# Fitting a nanobody to an Actinomycetes monooxygenase

An isoleucine on one of the target's strands offers its greasy side chain to anything that docks there, with helices to one side and loops at either end of the strand. The target is an antibiotic biosynthesis monooxygenase from Actinomycetes, and the binder is a nanobody whose three binding loops, CDR1, CDR2 and CDR3, all reach this site.

Target sequence: MSIVLLVEYTPLEGKKDELLEALTSGAAAVHAEAGCEKYAFHSTKEKVYLIESWADKDALEAHANGEPIKALRAATQDLLAEQASITPLRPAPSGDPQKGTI

Starting nanobody: QVQLQESGGGLVQAGGSLRLSCAASGSIDDFLQMGWYRQAPGKQRELVAVIIVAFKRYADSVKGRFTISRDNAKNTVYLQMDSLRPEDTAVYYCNAIPYDDNLDEYWGQGTQVTVSS

Structure prediction before any mutation:
């Protein structure tokens, strides 16, 4: 069963665009990881959000210990006002299977 | 299902240390998230520390003083609390979310930590 995470990044004042650039520049390496189903960034004026989906526990654990995420954390740690907030999400499939499921 | 049992609470003087343990038992043996919350009298329950997969996160008020860790072989999460302050006085609750479709949250009964000045 897929594992879905919502991540909220709080940038330091004035650093949101730099943070978003650093995060998005590393996305292709994450997309290449086995079991990566979604890894997609969004933003508001103040914050950056990541929605990620992993095929199973093993894929997510490999990602969490992998070099792509280590590089992203190193590139972004000084751009954050606080640690990223991670919220596991339960899918609620609805309507069209492709449009109503991540 | 899952039962969570906290231990290690007690009375300690300011500046002292305690180590909390929370052992998970039952039919589920893998957890996406394990962590600690606390509730002081008259206050809302607040996050203290959590491990989500391999990532650790701490409340600002405890960074540098508290350390969360897991022993996967024992299905146990720990909170090492150093440089304790009277403001750390609270009931500490273990929380866990298994790898399952429902993301059910499980809570322990809580263990009292009292820090005297």
């Amino acid at each position: 069963m897929s594992i879905v995470l919502l991540v909220e990044y709080t940038p330091l004042e004035g650093k949101k665009d730099e943070l978003l650039e650093a995060l998005t520049s590393g996305a292709a390496a994450v997309h290449a990881e086995a079991g990566c189903e979604k890894y997609a960034f969004h933003s508001t004026k103040e914050k950056v959000y990541l929605i990620e989906s992993w095929a199973d526990k093993d894929a997510l654990e490999a990602h969490a210990n992998g070099e792509p995420i280590k590089a992203l954390r190193a590139a972004t740690q000084d751009l954050l006002a606080e640690q990223a907030s991670i919220t596991p999400l339960r899918p609620a499939p609805s309507g069209d299977p492709q449009k109503g499921t991540i | 299902q899952v039962q969570l049992q906290e231990s290690g609470g007690g009375l300690v003087q300011a500046g002292g240390s305690l180590r909390l343990s929370c052992a998970a038992s039952g039919s589920i043996d893998d957890f996406l998230q394990m962590g600690w919350y606390r509730q002081a009298p008259g206050k809302q329950r607040e996050l203290v520390a959590v491990i989500i997969v391999a990532f650790k996160r701490y409340a600002d008020s405890v960074k540098g003083r508290f350390t969360i860790s897991r022993d996967n072989a024992k299905n146990t999460v720990y909170l090492q609390m150093d440089s304790l302050r009277p403001e750390d006085t609270a009931v500490y609750y273990c929380n866990a979310i298994p790898y399952d479709d429902n993301l059910d949250e499980y809570w322990g009964q809580g263990t009292q930590v009292t820090v005297s000045s």

That isoleucine is the target's Ile86. Residues are numbered sequentially along each chain, without an antibody numbering scheme. All structures here are computed, and each mutation's effect is inferred from a model's assessment of the interface rather than measured. Each design adds a mutation to the running best and is compared with it.

## Where the loops meet the helices and strands

F55Y, in the nanobody's CDR2, likely favors complex formation. The original Phe55 lies against the target's Ala64, Ile69, Arg73 and Ile86. Tyr55 keeps Arg73 and Ile86, trades the other helix-side contacts for Ala84, and hydrogen bonds to the Ala84 backbone. Tyrosine is phenylalanine with a hydroxyl, so the gain plausibly comes from adding a polar anchor while keeping the ring. F55Y is carried forward.

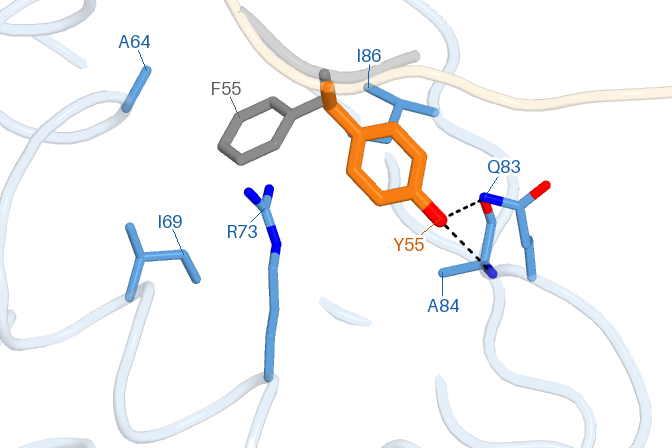
F55Y among the target's Ala64, Ile69, Arg73, Ala84 and Ile86, with the old side chain in gray, the new one in orange and target residues in blue. Throughout, dashed lines are the polar contacts of just the one model drawn; only those that persist from model to model count as bonds in the text.

The D30E variant, altered in CDR1, looks like neither a better nor a worse binder than the running best. Asp30 rests against the target's Lys57 and forms a salt bridge with it, and the longer Glu30 does the same. A flexible lysine can presumably meet either acid. The nanobody's Asp101 also picks up a backbone hydrogen bond to the target's Arg90, to no evident benefit. Asp30 stays.

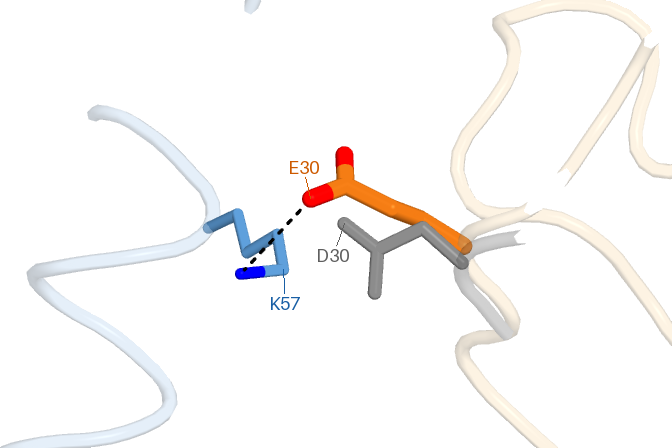
D30E beside the target's Lys57.

The model suggests that Y99T, in CDR3, leaves affinity for the target far lower than before. Tyr99 lies against the target's Ile3 and Lys57 and hydrogen bonds to Glu61, whereas the short Thr99 only grazes Met1 and Lys57. The other loops shift too, gaining some contacts and losing others, including the bond from Tyr55 to the target's Ala84. Threonine has a hydroxyl, but apparently lacks the reach and broad surface needed here, so Tyr99 is kept.

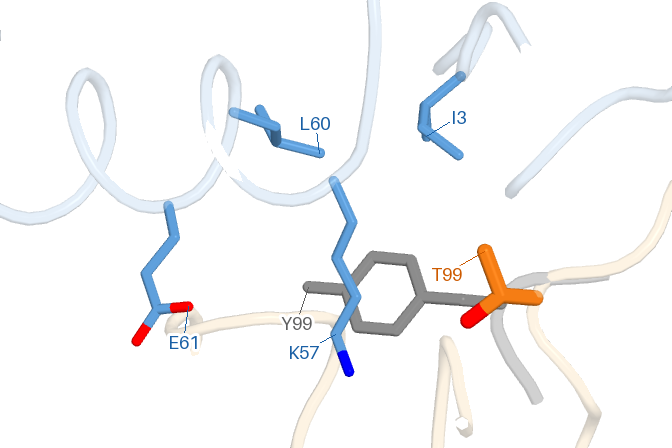
Y99T with the target's Ile3, Lys57, Leu60 and Glu61.

I52D, in CDR2, likely makes the nanobody a far looser binder than the running best. Ile52 sits against the target's Ile86, one hydrocarbon side chain on another. With aspartate there, the model cannot place the nanobody with confidence, so there are no new contacts to read. A reasonable inference is that a charge, which is costly to strip of water, suits this nonpolar spot badly. Ile52 remains.

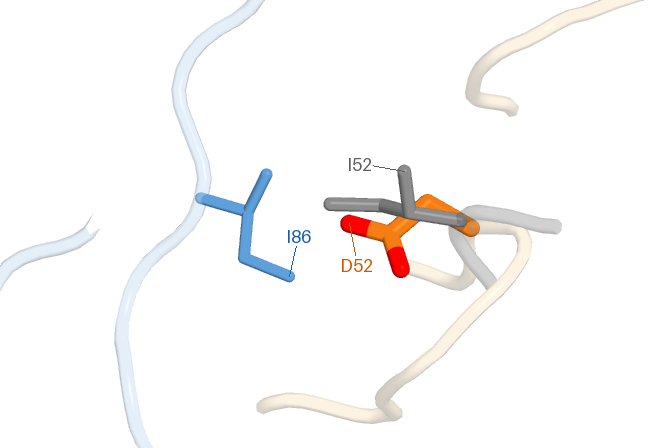
I52D next to the target's Ile86.

## Along CDR2

Next comes A54S, which is predicted to enhance binding. Ala54 only brushes the target's helical Ala64 and Asn65, and Ser54 does no more. A small polar group might suit a partly exposed position or influence the loop's shape, but the contacts do not explain the gain. A54S joins F55Y in the running best.

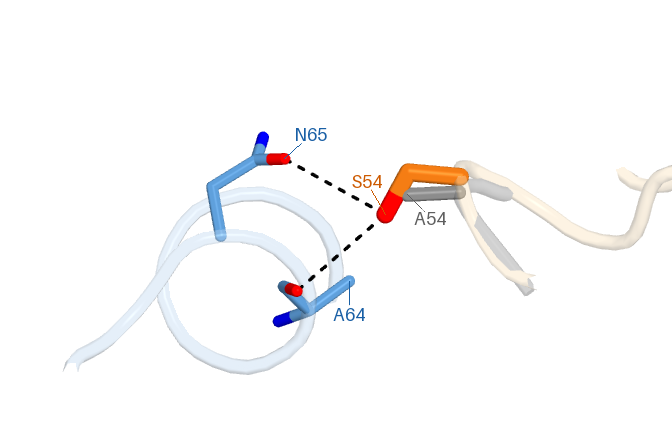
A54S near the target's Ala64 and Asn65.

R57K likely leaves complex formation unaffected. The nanobody's Arg57 lies along the target's Gln83 and Ser85. Lysine keeps the Gln83 contact and forms hydrogen bonds to that residue's backbone and to Ser85. Both side chains are long and positively charged, and the new bonds may simply replace bonds to water. Arg57 is retained.

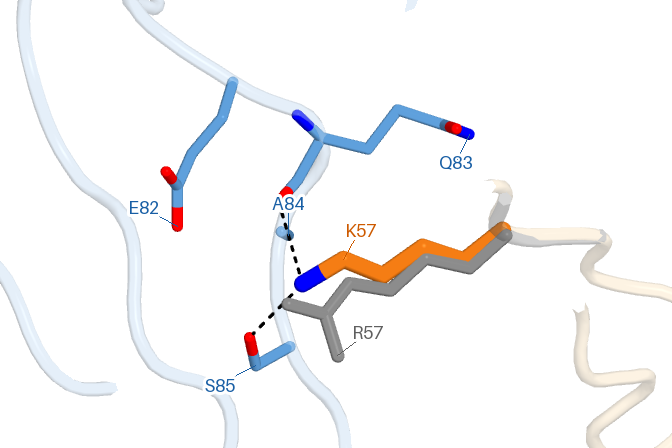
R57K alongside the target's Glu82, Gln83, Ala84 and Ser85.

The Y55S variant looks like a far worse binder than the running best. Serine makes only glancing contact with the target's Ile86, giving up both the Arg73 contact and the hydrogen bond to Ala84. Elsewhere the nanobody's Ile52 gains contact with the target's Pro88, while Tyr99 loses its bond to Glu61. A hydroxyl seems to be of little use without the ring that holds it out toward the target. Tyr55 stays.

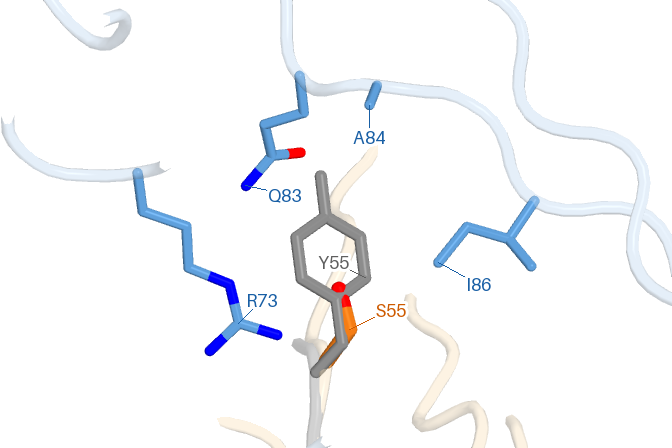
Y55S with the target's Arg73, Gln83, Ala84 and Ile86.

## The CDR3 tip and the CDR2 turn

The model suggests that D101L, in CDR3, leaves affinity higher than before. Asp101 touches the target's Met1, while Leu101 settles against Ile3, Pro88 and Leu89, a nonpolar patch that should suit leucine much better than an acid. The loop rearranges around it: the nanobody's Leu103 gives up Pro88 and Leu89, and its Asp104 forms a salt bridge with the target's Arg90.

There are apparent costs, as the nanobody's Asp30 lies less snugly against the target's Lys57 and comes near the like-charged Glu61. The net gain may reflect both the leucine's fit and the new salt bridge. D101L is carried forward.

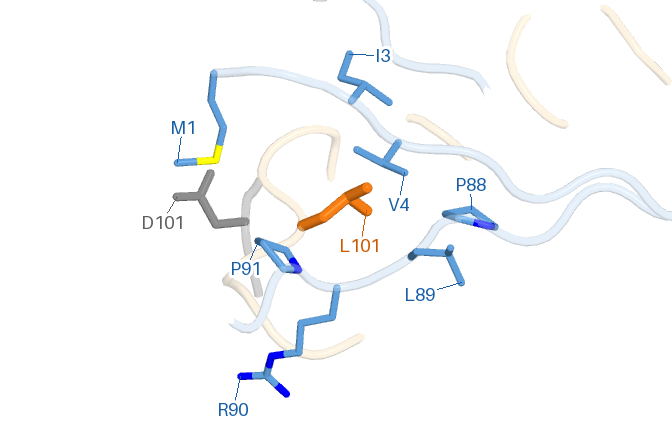
D101L with the target's Met1, Ile3, Pro88, Leu89 and Arg90.

Back in CDR2, Y55M likely loosens binding relative to the running best. Methionine is long enough to keep the contacts with the target's Arg73 and Ile86, but the hydrogen bond to the Ala84 backbone disappears. As with the original phenylalanine, nonpolar bulk appears to do only part of tyrosine's job. The mutation is dropped.

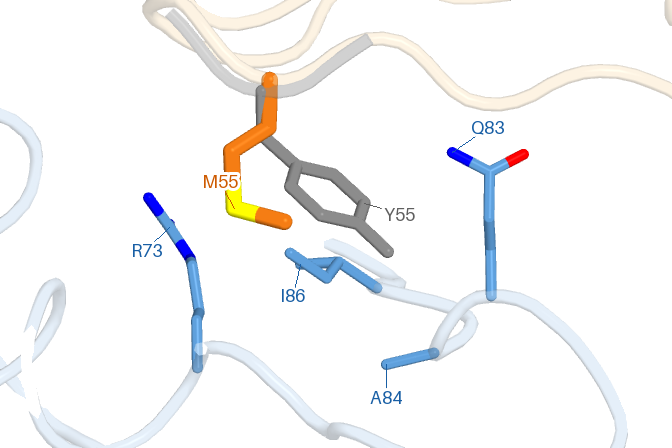
Y55M among the target's Arg73, Gln83, Ala84 and Ile86.

With S54T, next door, predicted binding is essentially unchanged. Threonine skims the target's Ala64 and Asn65 just as serine does, and the nanobody's Asp60 comes near the like-charged Glu82 of the target without an evident penalty. The position seems to have room for an extra methyl group but no use for it. Ser54 stays.

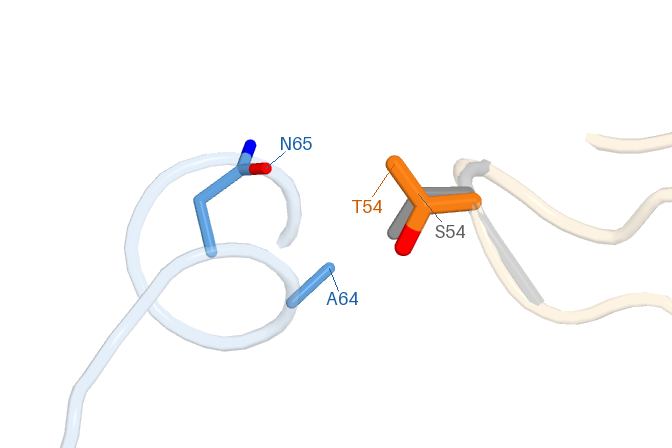
S54T near the target's Ala64 and Asn65.

K56I, also in CDR2, likely has no real effect on complex formation. Lys56 hydrogen bonds to the target's Gln83 through its own backbone, and Ile56 keeps that bond. A contact made by the main chain can survive a drastic change of side chain, which probably explains why trading a charge for a hydrocarbon matters so little. Lys56 is kept.

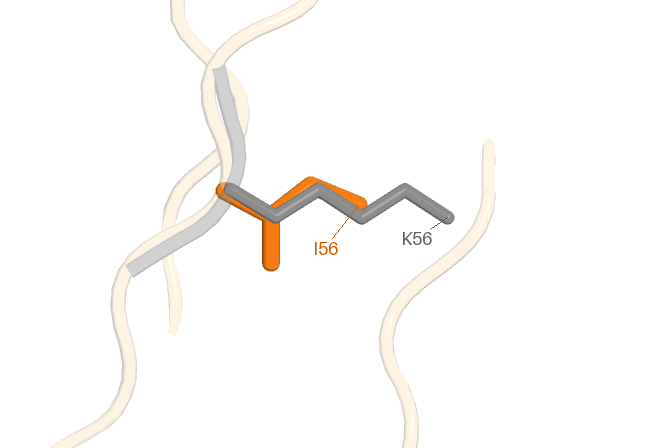
K56I, with no target residue close enough to be drawn.

The Y55D variant looks like a worse binder than the running best. Aspartate makes only faint contact with the target's Gln83 and Ile86, and the bond to Ala84 is gone. The nanobody's Tyr58 also loses its backbone hydrogen bond to Gln83. An acid might be expected to pair with the target's Arg73, but no salt bridge appears, perhaps because the side chain is too short. Tyr55 remains.

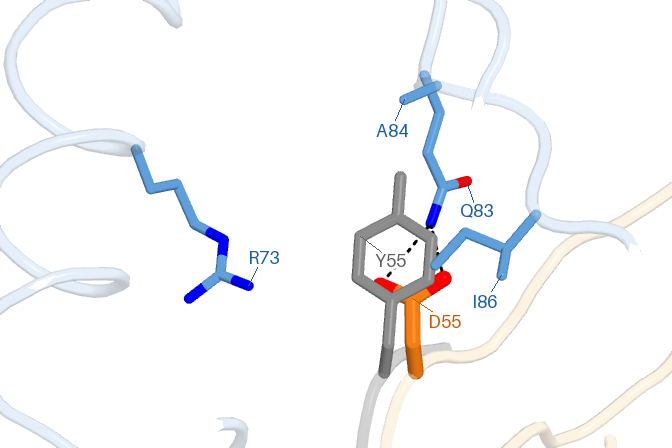
Y55D with the target's Arg73, Gln83, Ala84 and Ile86.

## The strand from Ile86 toward Arg90

The model suggests that D104T, in CDR3, lowers affinity for the target. Asp104 forms a salt bridge with the target's Arg90, while neutral Thr104 finds no lasting partner. Among other shifts, the nanobody's Leu101 leaves the Ile3, Pro88 and Leu89 patch for Met1. The salt bridge may therefore also help hold the loop where the leucine fits. Asp104 is retained.

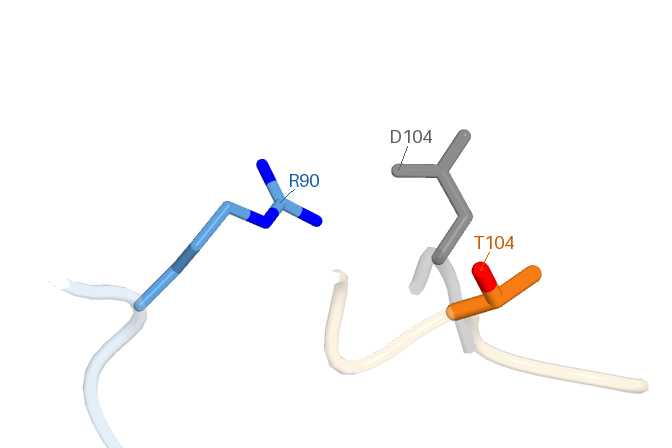
D104T beside the target's Arg90.

Y55W, in CDR2, likely makes for a looser binder than the running best. Tryptophan covers the target's Arg73, Ala84 and Ile86 but does not reproduce the hydrogen bond to the Ala84 backbone, and the nanobody's Leu101 loses touch with the target's Leu89. A larger ring seems no substitute for a well-placed hydroxyl. Tyr55 stays.

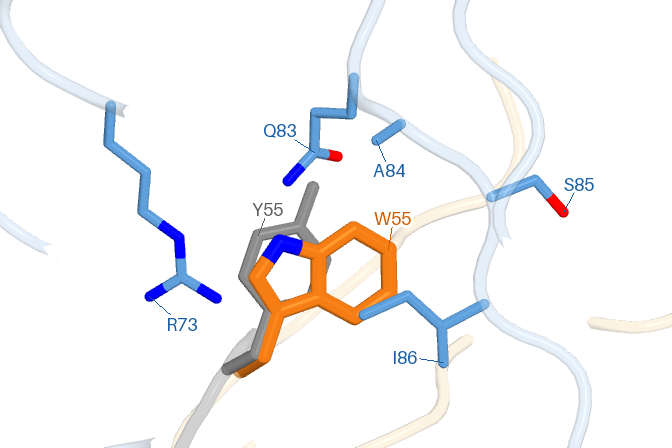
Y55W with the target's Arg73, Gln83, Ala84, Ser85 and Ile86.

Here the CDR3 mutation L101I is examined, and it is predicted to diminish binding. Ile101 abandons the target's Ile3, Pro88 and Leu89, instead touching Pro91 and making a backbone hydrogen bond to Arg90. The nanobody's Asn102 loses its own backbone bond to Arg90, and relief of the like-charge approach between Asp30 and the target's Glu61 does not compensate. Isoleucine is as greasy as leucine but branches closer to the backbone, so shape is the probable cause. Leu101 is kept.

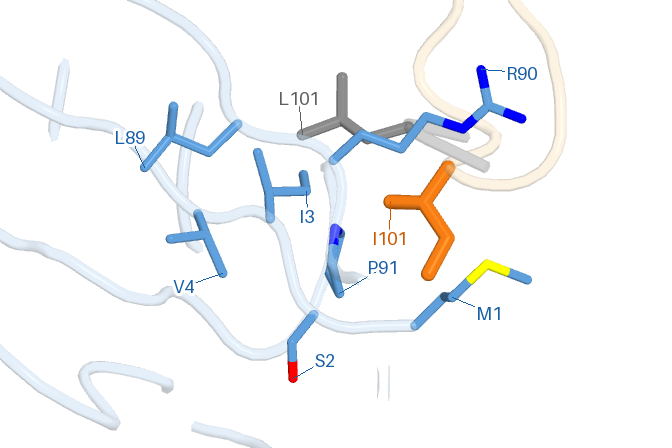
L101I with the target's Met1, Ile3, Leu89, Arg90 and Pro91.

The neighboring N102Q likely leaves complex formation as it is. Asparagine and glutamine both rest against the target's Met1 and make a backbone hydrogen bond to Arg90. Lengthening the side chain preserves its amide chemistry and has no apparent bearing on a main-chain bond. Asn102 stays.

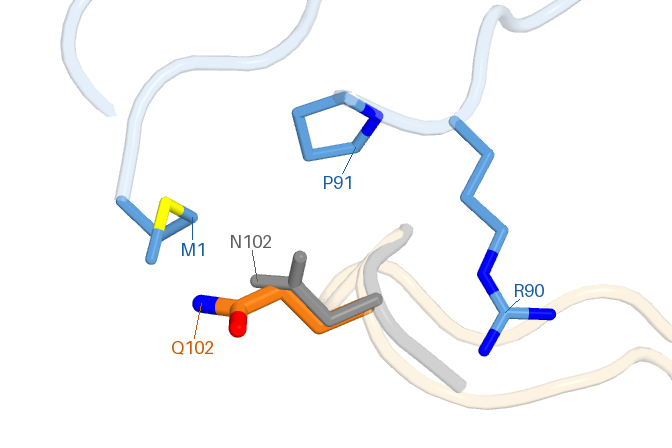
N102Q near the target's Met1, Arg90 and Pro91.

The I97D variant, altered early in CDR3, looks like a worse binder than the running best. Ile97 only grazes the target's Pro88, whereas Asp97 forms a salt bridge with Arg90. But contacts shift in the other loops. Alongside some gains, the nanobody's Val53 loses the target's Leu60, Tyr55 loses Arg73, and Arg57 loses Gln83. The new charge pair may come at the price of CDR2's fit, and Arg90 already has a partner in Asp104. Ile97 remains.

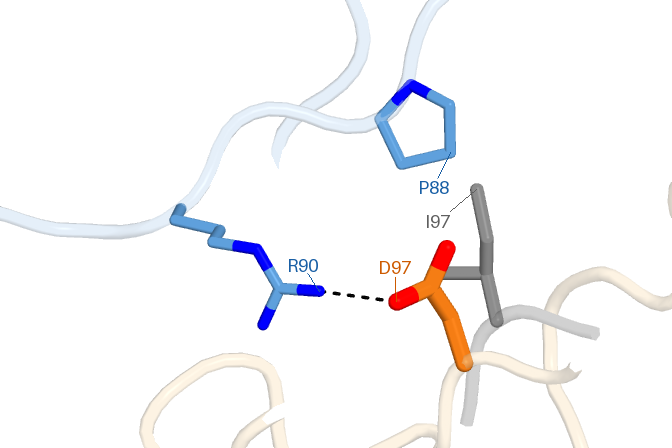
I97D with the target's Pro88 and Arg90.

The model suggests that L32A, in CDR1, leaves affinity far lower than before. Leu32 rests on the target's Pro88, and with alanine in its place no reliable docking arrangement emerges. Shrinking the side chain probably leaves a gap over a nonpolar surface, though without a dependable structure that cannot be checked. Leu32 is kept.

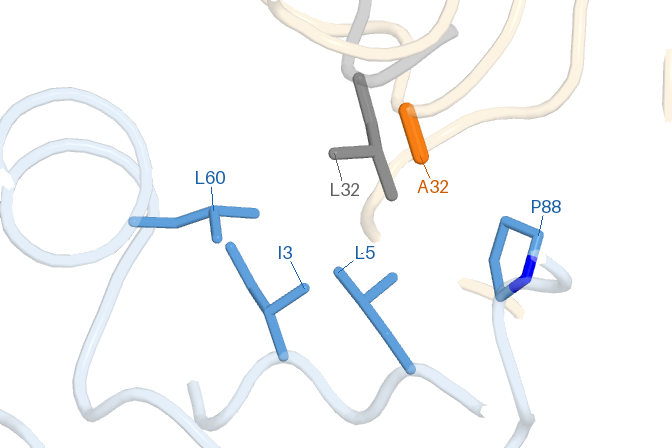
L32A with the target's Ile3, Leu5, Leu60 and Pro88.

## What this target wants

The overall best design carries A54S, F55Y and D101L. It is predicted to bind far better than the starting nanobody, and its interface is modelled with confidence.

Final nanobody: QVQLQESGGGLVQAGGSLRLSCAASGSIDDFLQMGWYRQAPGKQRELVAVIIVSYKRYADSVKGRFTISRDNAKNTVYLQMDSLRPEDTAVYYCNAIPYDLNLDEYWGQGTQVTVSS

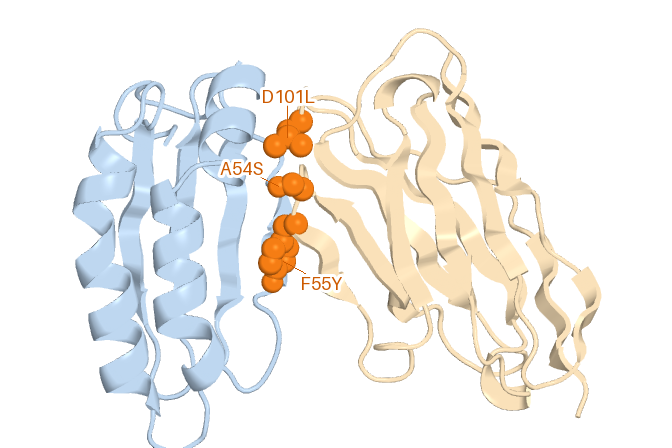
The final complex, with the target in pale blue, the nanobody in pale orange and the side chains that differ from the start as orange spheres.

The predictions favor a nonpolar cover over the target's Ile86, Pro88, Leu89 and Ile3, supplied by the nanobody's Leu32, Ile52 and Leu101. Size and shape both seem to count, since alanine at 32, aspartate at 52, and either aspartate or isoleucine at 101 all fare worse.

They also favor tyrosines that combine broad contact with a hydrogen bond. The nanobody's Tyr55 spans the target's Arg73 and Ile86 and bonds to the Ala84 backbone, and no other residue tried there matches it. Tyr99 does similar work with the target's Ile3, Lys57 and Glu61.

Around this core, the models prefer an acid at nanobody position 104, facing the target's Arg90, and serine or threonine at 54. Positions 30, 56, 57 and 102 tolerate the substitutions tried. The changes to avoid, on these predictions, are shrinking the large contact residues, putting charge against Ile86, and adding a salt bridge, as at 97, that comes with a poorer fit elsewhere.